A flat, exposed protein surface poses a problem of recognition: its aromatic rings need covering, while any polar group that gives up water needs a new partner. The site here, on a fibronectin type-III domain-containing protein from Monodopsidaceae, combined β-strands and loops bearing both kinds of group. All structures and binding outcomes described were computed, and none came from an assay.

The target sequence: MTPEVLLPPEEPRFVAAEDTSIRVEWDAVDTLRYRIQYKEYLQSWEEAAQVDVPSGQNRMVAALPDLQPCATYCVRLVAVDEDGLESPPGPEIFVDTQAANCTPKHKKACCIC

The starting nanobody: QVQLVETGGGLVQAGGSLRLSCAASGNISSFAIMGWYRQAPGKQRELVAAIYSDGNTNYADSVQGRFTISRDNAKNAVYLQMNSLTPEDTAVYFCNALRPAIPGGGSYYAYWGQGTQVTVSS

The two are predicted to dock like this:
Amino acid sequence: MTPEVLLPPEEPRFVAAEDTSIRVEWDAVDTLRYRIQYKEYLQSWEEAAQVDVPSGQNRMVAALPDLQPCATYCVRLVAVDEDGLESPPGPEIFVDTQAANCTPKHKKACCIC
Amino acid sequence: QVQLVETGGGLVQAGGSLRLSCAASGNISSFAIMGWYRQAPGKQRELVAAIYSDGNTNYADSVQGRFTISRDNAKNAVYLQMNSLTPEDTAVYFCNALRPAIPGGGSYYAYWGQGTQVTVSS
């Protein structure tokens, strides 16, 4: 009897960043839940935070909260099946949060960290 | 379009040294961050050392003081000098480079080499 193997998900796609949050998207499989694992660039994955995302539509969008401004984050997905079996993690992406004090009327200043 | 090629891996005795090289097909000055990662069997790929465009460096705790990352823009290469090697340093080592997707835009294109095996025997 061979064990069930859940394939790693795709890399997430960057949508947008603010000073303390990042939004990402991916294409979901209907029967799977997802965990978004994320860390600052210099942290190990053992220190990473995660967000559990419930089952959803084909395209999923999620926000990563409570991030540090002006920091580089690594973000990756893990799939979870109906029995709670986790996949290996998918490929990571690299994204920056914006600087603090970035407001719409000061948009040009937000491009400088 | 950018290719990263690692060389310098091999078999070495504990206490020995190796120097890894990463040659880039594009101009390395365009990368904001370059680094070395490693993946041992059954483990996750983890950052070993990073070098930023301003020349600052960071290291994993397990290699601090033994490994040195450097870059040479004239040779279009990044290096990892590995001293005082132990069997726990045995892994496939990967070169990584991050280029901003758009200036000030918040996301990076990431480029990875194929990896080079480092084996440290006791």

Residues are numbered sequentially along each chain, without an antibody numbering scheme. At the outset, the binder's CDR3 paired its backbone with the target's Phe94 and Asp96 and touched the target's Phe14. The binder's Ile33, Leu47, Ala50 and Asn58 covered a target loop carrying Tyr41 and Leu42. Each design edited the parent sequence, meaning the best binder so far. Below, edited residues belong to the binder and their contact partners to the target.

The first design combined L98F and G105M in CDR3, where Leu98 rested on Phe94 and Gly105 grazed Phe14. Predicted affinity fell sharply, and no reliable binding arrangement emerged. Either larger side chain might have crowded the interface.

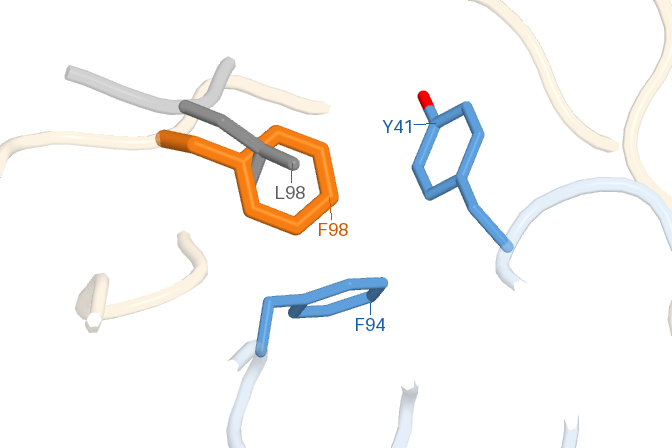
L98F is shown near the target's Tyr41 and Phe94, with the old side chain gray, the new one orange and target residues blue. Throughout, dashed lines are the polar contacts of just the one model drawn; the text counts only contacts that most of the models share.

N96A removed the amide of Asn96, at the base of CDR3, which only brushed Tyr41. Next to the parent sequence, the variant was predicted to bind far worse. It could not be placed with confidence, a loss that so faint a contact did not explain.

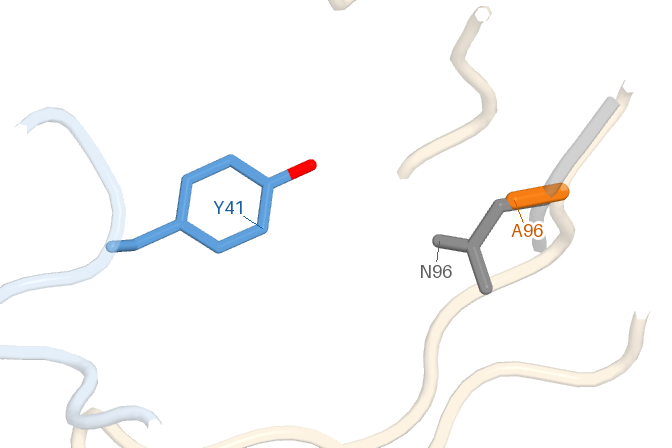
N96A is overlaid on the parent's pose near the target's Tyr41.

N58E introduced a charge in CDR2, where Asn58 lay against Leu42. The edit probably made no difference to predicted binding and was not kept. Glu58 retained the contact, suggesting that it did not depend on the amide.

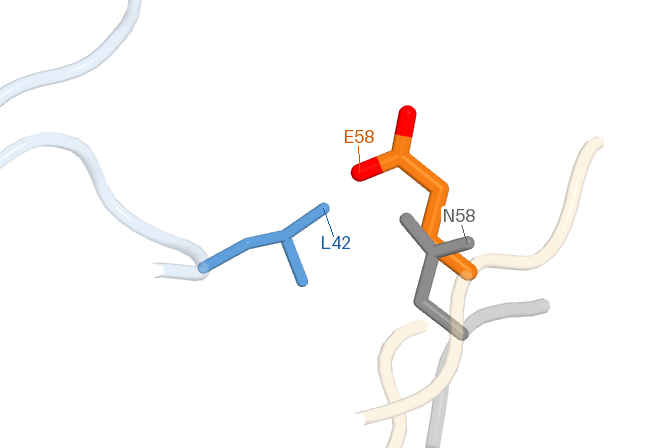
N58E is shown beside the target's Leu42.

G106S added a side chain to Gly106, whose backbone was hydrogen-bonded to that of Asp96. According to the model, it likely enhanced binding, and it entered the parent sequence. Ser106 kept the pairing, packed on Phe14 and made a further hydrogen bond to the Asp96 backbone. Its small hydroxyl side chain apparently reinforced the strand pairing without crowding it.

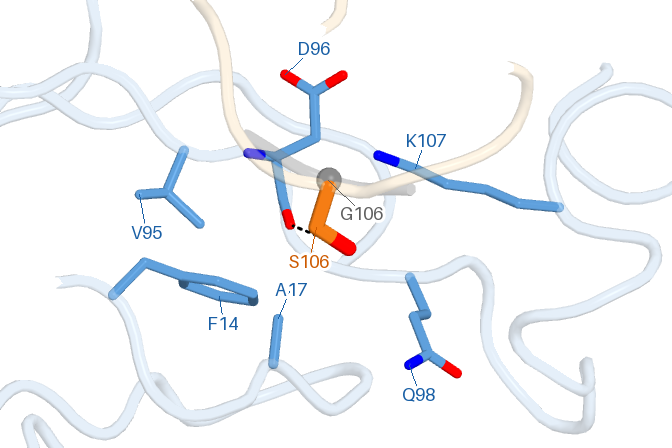
G106S is shown with the target's Phe14, Asp96 and Gln98.

Next came L98F with Y108M. Both original residues packed on Phe94; Tyr108 also paired with its backbone, and both touched and hydrogen-bonded to Asp96. The computed effect was a severe impairment of binding. No dependable pose remained, perhaps because two residues covering the same ring had changed at once.

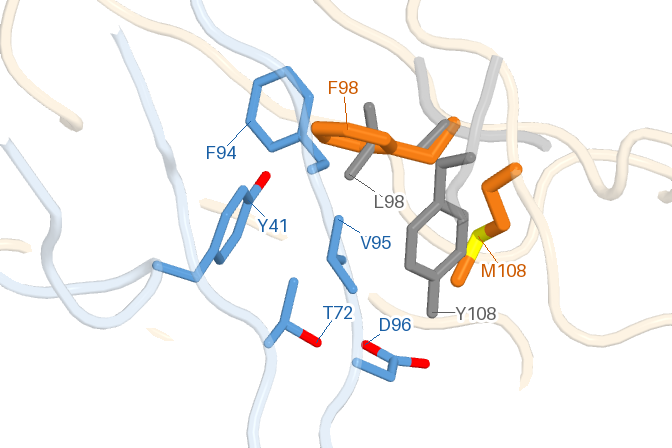
Y108M and L98F are overlaid on the parent's pose near the target's Tyr41, Phe94 and Asp96.

A50V enlarged a CDR2 residue lying on Tyr41, while Y108F removed the hydroxyl from the tyrosine bonded to Asp96. Modelled affinity worsened greatly. Val50 still met Tyr41, which gained a hydrogen bond from the binder's Tyr37. Phe108 kept its backbone pairing and packed on Phe94, Val95 and Asp96, but lost the hydrogen bond to Asp96. That loss, crowding at Val50, or both could have been responsible.

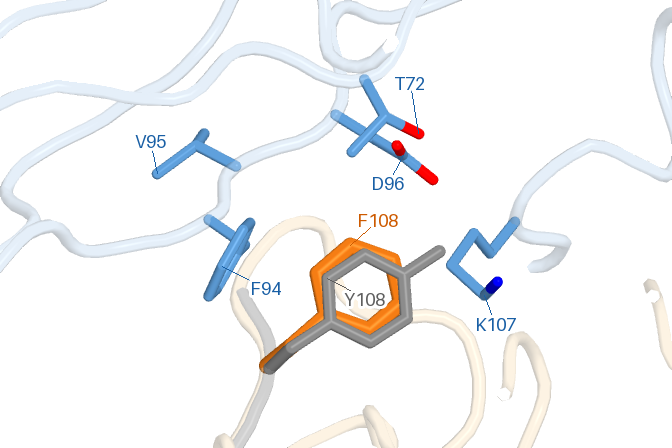
Y108F is shown against the target's Phe94, Val95 and Asp96.

G104E and Y108L altered a glycine that skimmed Lys107 and the tyrosine spanning Phe94 and Asp96. This variant was expected to bind less well than the parent sequence. Glu104 found no lasting partner, while Leu108 held on to Phe94 but lost Asp96 entirely. The binder's Leu98 gained contact with Tyr41. Leucine's shorter reach and lack of a hydroxyl offered a plausible cause, though the glutamate may have contributed.

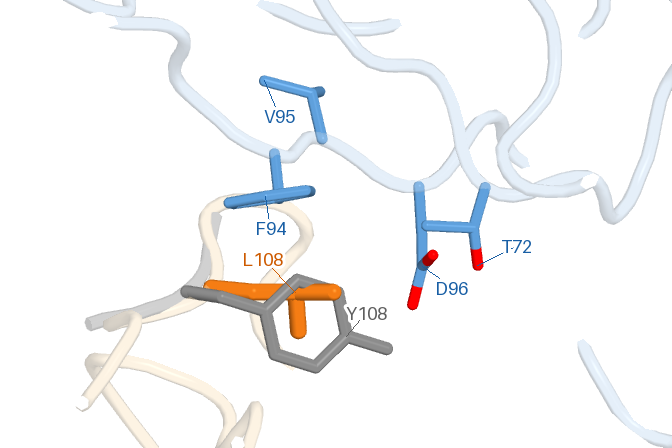
Y108L is shown with the target's Phe94 and Asp96.

S30I changed a CDR1 serine with no persistent target contact, and A110S changed a CDR3 alanine resting on Phe94. Together they probably improved binding in the model, and both were carried forward. Ile30 stayed clear of the target and Ser110 still packed on Phe94, so the contacts neither explained the gain nor singled out an edit.

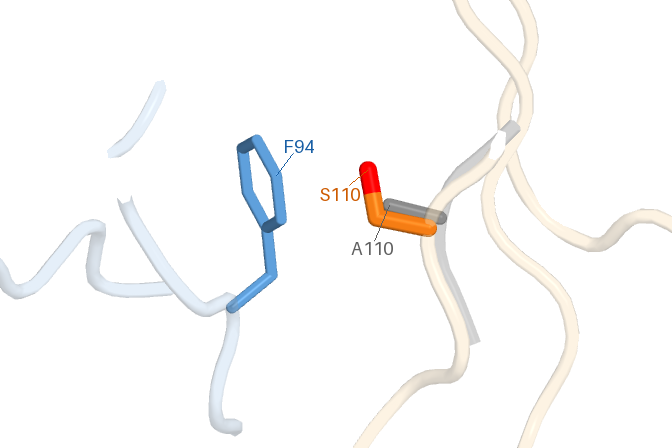
A110S is shown beside the target's Phe94.

S106E replaced a serine that touched Phe14, bonded to the Asp96 backbone and, in this parent, also hydrogen-bonded to Gln98. The model indicated essentially no effect on binding, so serine stayed. Glu106 kept the backbone pairing and its contacts with Phe14 and Gln98. New packing on Ala17 and Asp96 may have offset the loss of serine's extra bond to the Asp96 backbone.

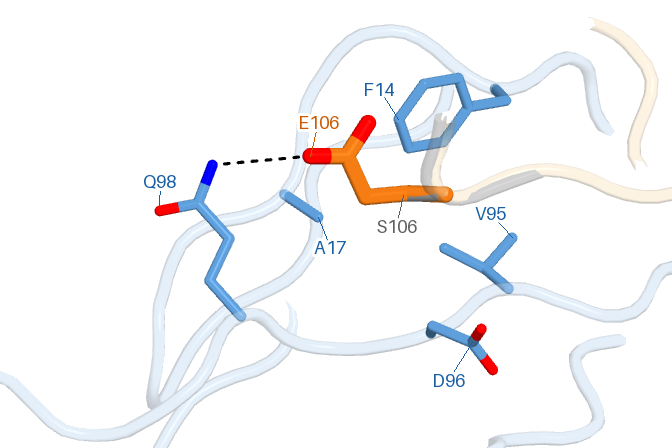
S106E is shown among the target's Phe14, Ala17, Asp96 and Gln98.

Y108F, now made alone, isolated the hydroxyl of the tyrosine that packed on Phe94 and bonded to Asp96. The edit impaired predicted binding. Phe108 preserved the packing and backbone pairing and added contact with Val95, but the hydrogen bond to Asp96 disappeared. The hydroxyl therefore seemed to supply something that nonpolar contact could not, consistent with every earlier replacement of this tyrosine.

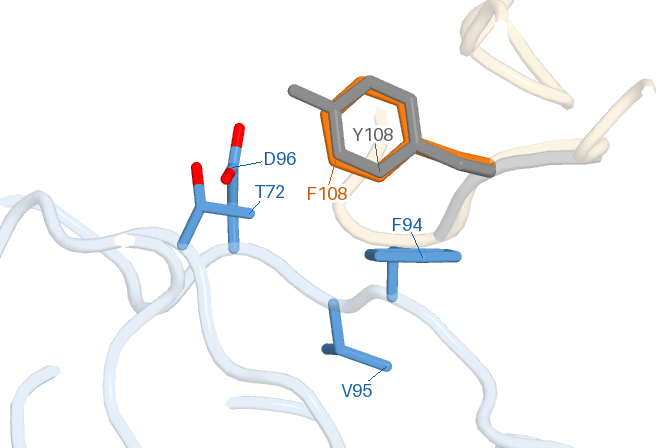
The single edit Y108F is shown with the target's Phe94, Val95 and Asp96.

L98P put proline in place of the leucine lying on Phe94. Computed affinity dropped steeply, and the complex had no well-defined pose. Proline lacks a backbone NH and restricts the chain, so it may have distorted CDR3 as well as removing leucine's packing. Both designs containing Phe98 had also fared badly, although each carried another edit.

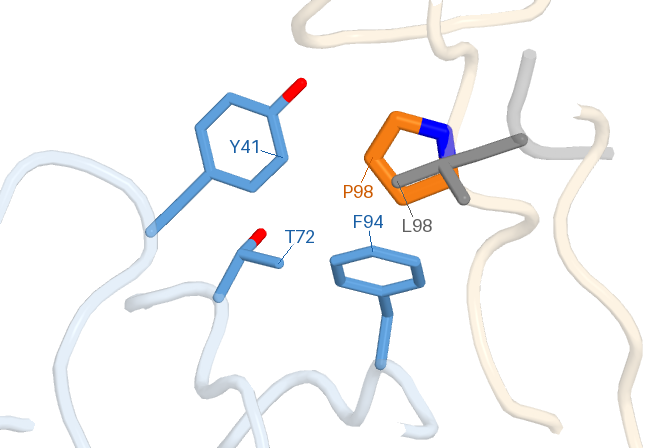
L98P is shown near the target's Tyr41 and Phe94.

N96G removed the whole side chain of the asparagine at the fringe of Tyr41. Compared with the parent sequence, the variant was predicted to bind much more weakly. Gly96 made no stable contact, and the binder shifted around Tyr41: its Ala50 let go, its Leu98 made contact, and its Tyr37 packed and hydrogen-bonded there. Taken with N96A, this suggested that Asn96 helped shape the binding surface.

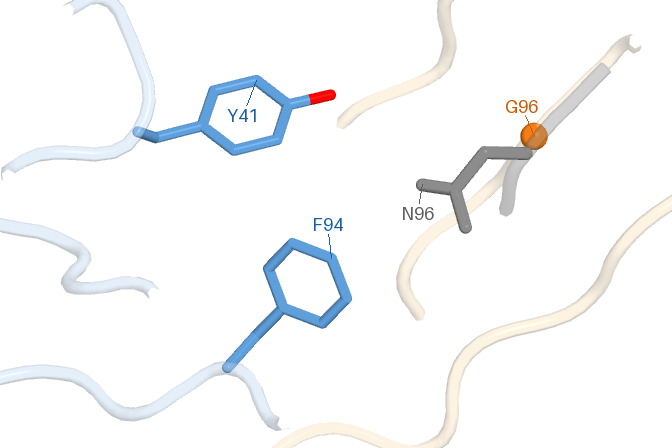
N96G is shown near the target's Tyr41 and Phe94.

S106R and Y108R placed positive charges at the two positions hydrogen-bonded to Asp96, which also covered Phe14 and Phe94. The pair probably weakened binding greatly, by the model's estimate, and yielded no credible pose. Although arginine can complement aspartate, these long side chains may have disrupted the strand pairing, and Tyr108's contacts were forfeited too.

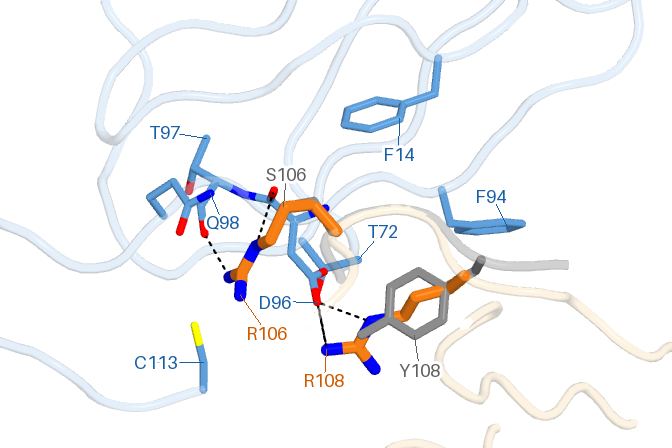
S106R and Y108R are shown near the target's Phe14, Phe94, Asp96 and Gln98.

S106T added a methyl group to the serine engaging Phe14, Gln98 and the Asp96 backbone. The calculation suggested that it diminished binding. Thr106 kept the backbone pairing and packed on Ala17 and Asp96, but lost Phe14, Gln98 and the extra backbone bond. Since the longer glutamate had been tolerated, branching next to the backbone seemed a likelier obstacle than size.

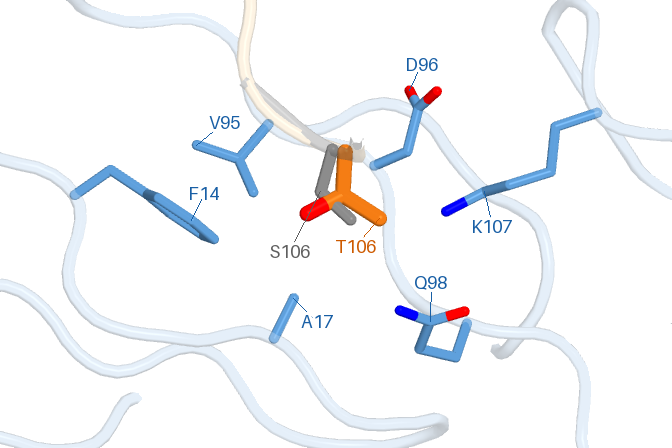
S106T is shown among the target's Phe14, Ala17, Asp96 and Gln98.

I33W exchanged the CDR1 isoleucine lying against Tyr41 for tryptophan. The edit was predicted to impair binding severely. No convincing complex resulted, perhaps because the indole was too large for a space shared with the binder's Leu47 and Ala50.

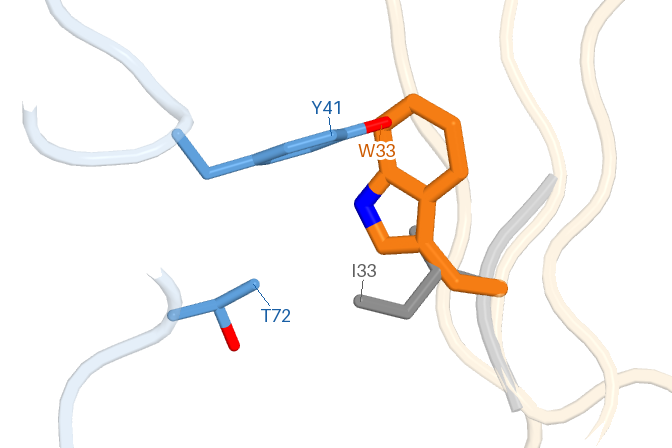
I33W is overlaid on the parent's pose near the target's Tyr41 and Thr72.

P100R replaced a CDR3 proline that had no sustained contact with the target. Predicted affinity improved, and the edit was kept. Arg100 formed a salt bridge with Asp96. Unlike the arginines at positions 106 and 108, it supplied a complementary charge without replacing an existing contact, which plausibly accounted for the gain.

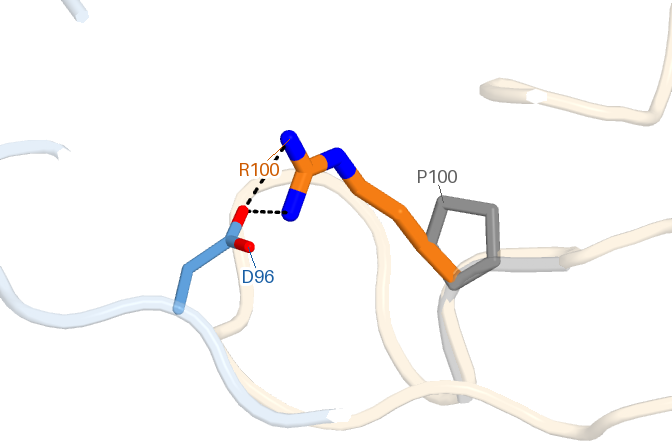
P100R is shown with the target's Asp96.

The best design overall carried S30I, P100R, G106S and A110S. It was predicted to bind far better than the starting nanobody, with a confidently modelled interface.

Its sequence: QVQLVETGGGLVQAGGSLRLSCAASGNISIFAIMGWYRQAPGKQRELVAAIYSDGNTNYADSVQGRFTISRDNAKNAVYLQMNSLTPEDTAVYFCNALRRAIPGGSSYYSYWGQGTQVTVSS

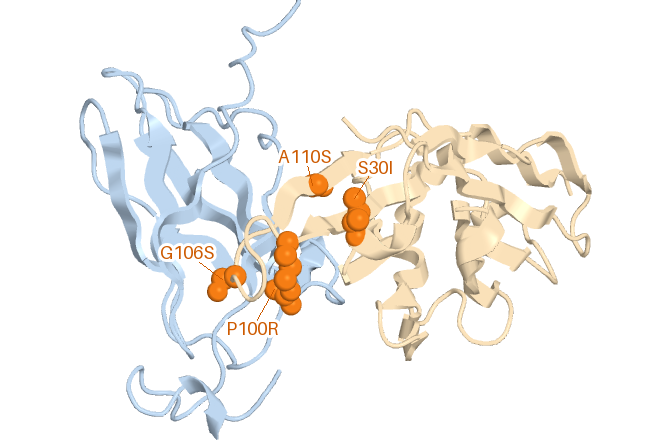
The final complex is shown with the target pale blue, the binder pale orange and the side chains changed from the start as orange spheres.

For this target, the predictions favored a CDR3 paired with the strand carrying Phe94 and Asp96. In the binder, that meant tyrosine at 108 for both ring and hydroxyl, leucine at 98 against the target's Phe94, and arginine at 100 to meet the target's Asp96. Position 106 suited an unbranched polar residue, serine or glutamate, reaching the target's Phe14 and Gln98. Ile30 and Ser110 were supported only as a pair.

At the target's Tyr41 and Leu42, the predictions favored retaining the binder's compact nonpolar Ile33, Leu47 and Ala50, with Asn96 nearby, while position 58 accepted asparagine or glutamate. They argued against tryptophan at 33, trimming Asn96, proline at 98, threonine at 106 and any tested replacement of Tyr108. Phenylalanine at 98, valine at 50 and arginine at 106 were suspect, but appeared only alongside other edits.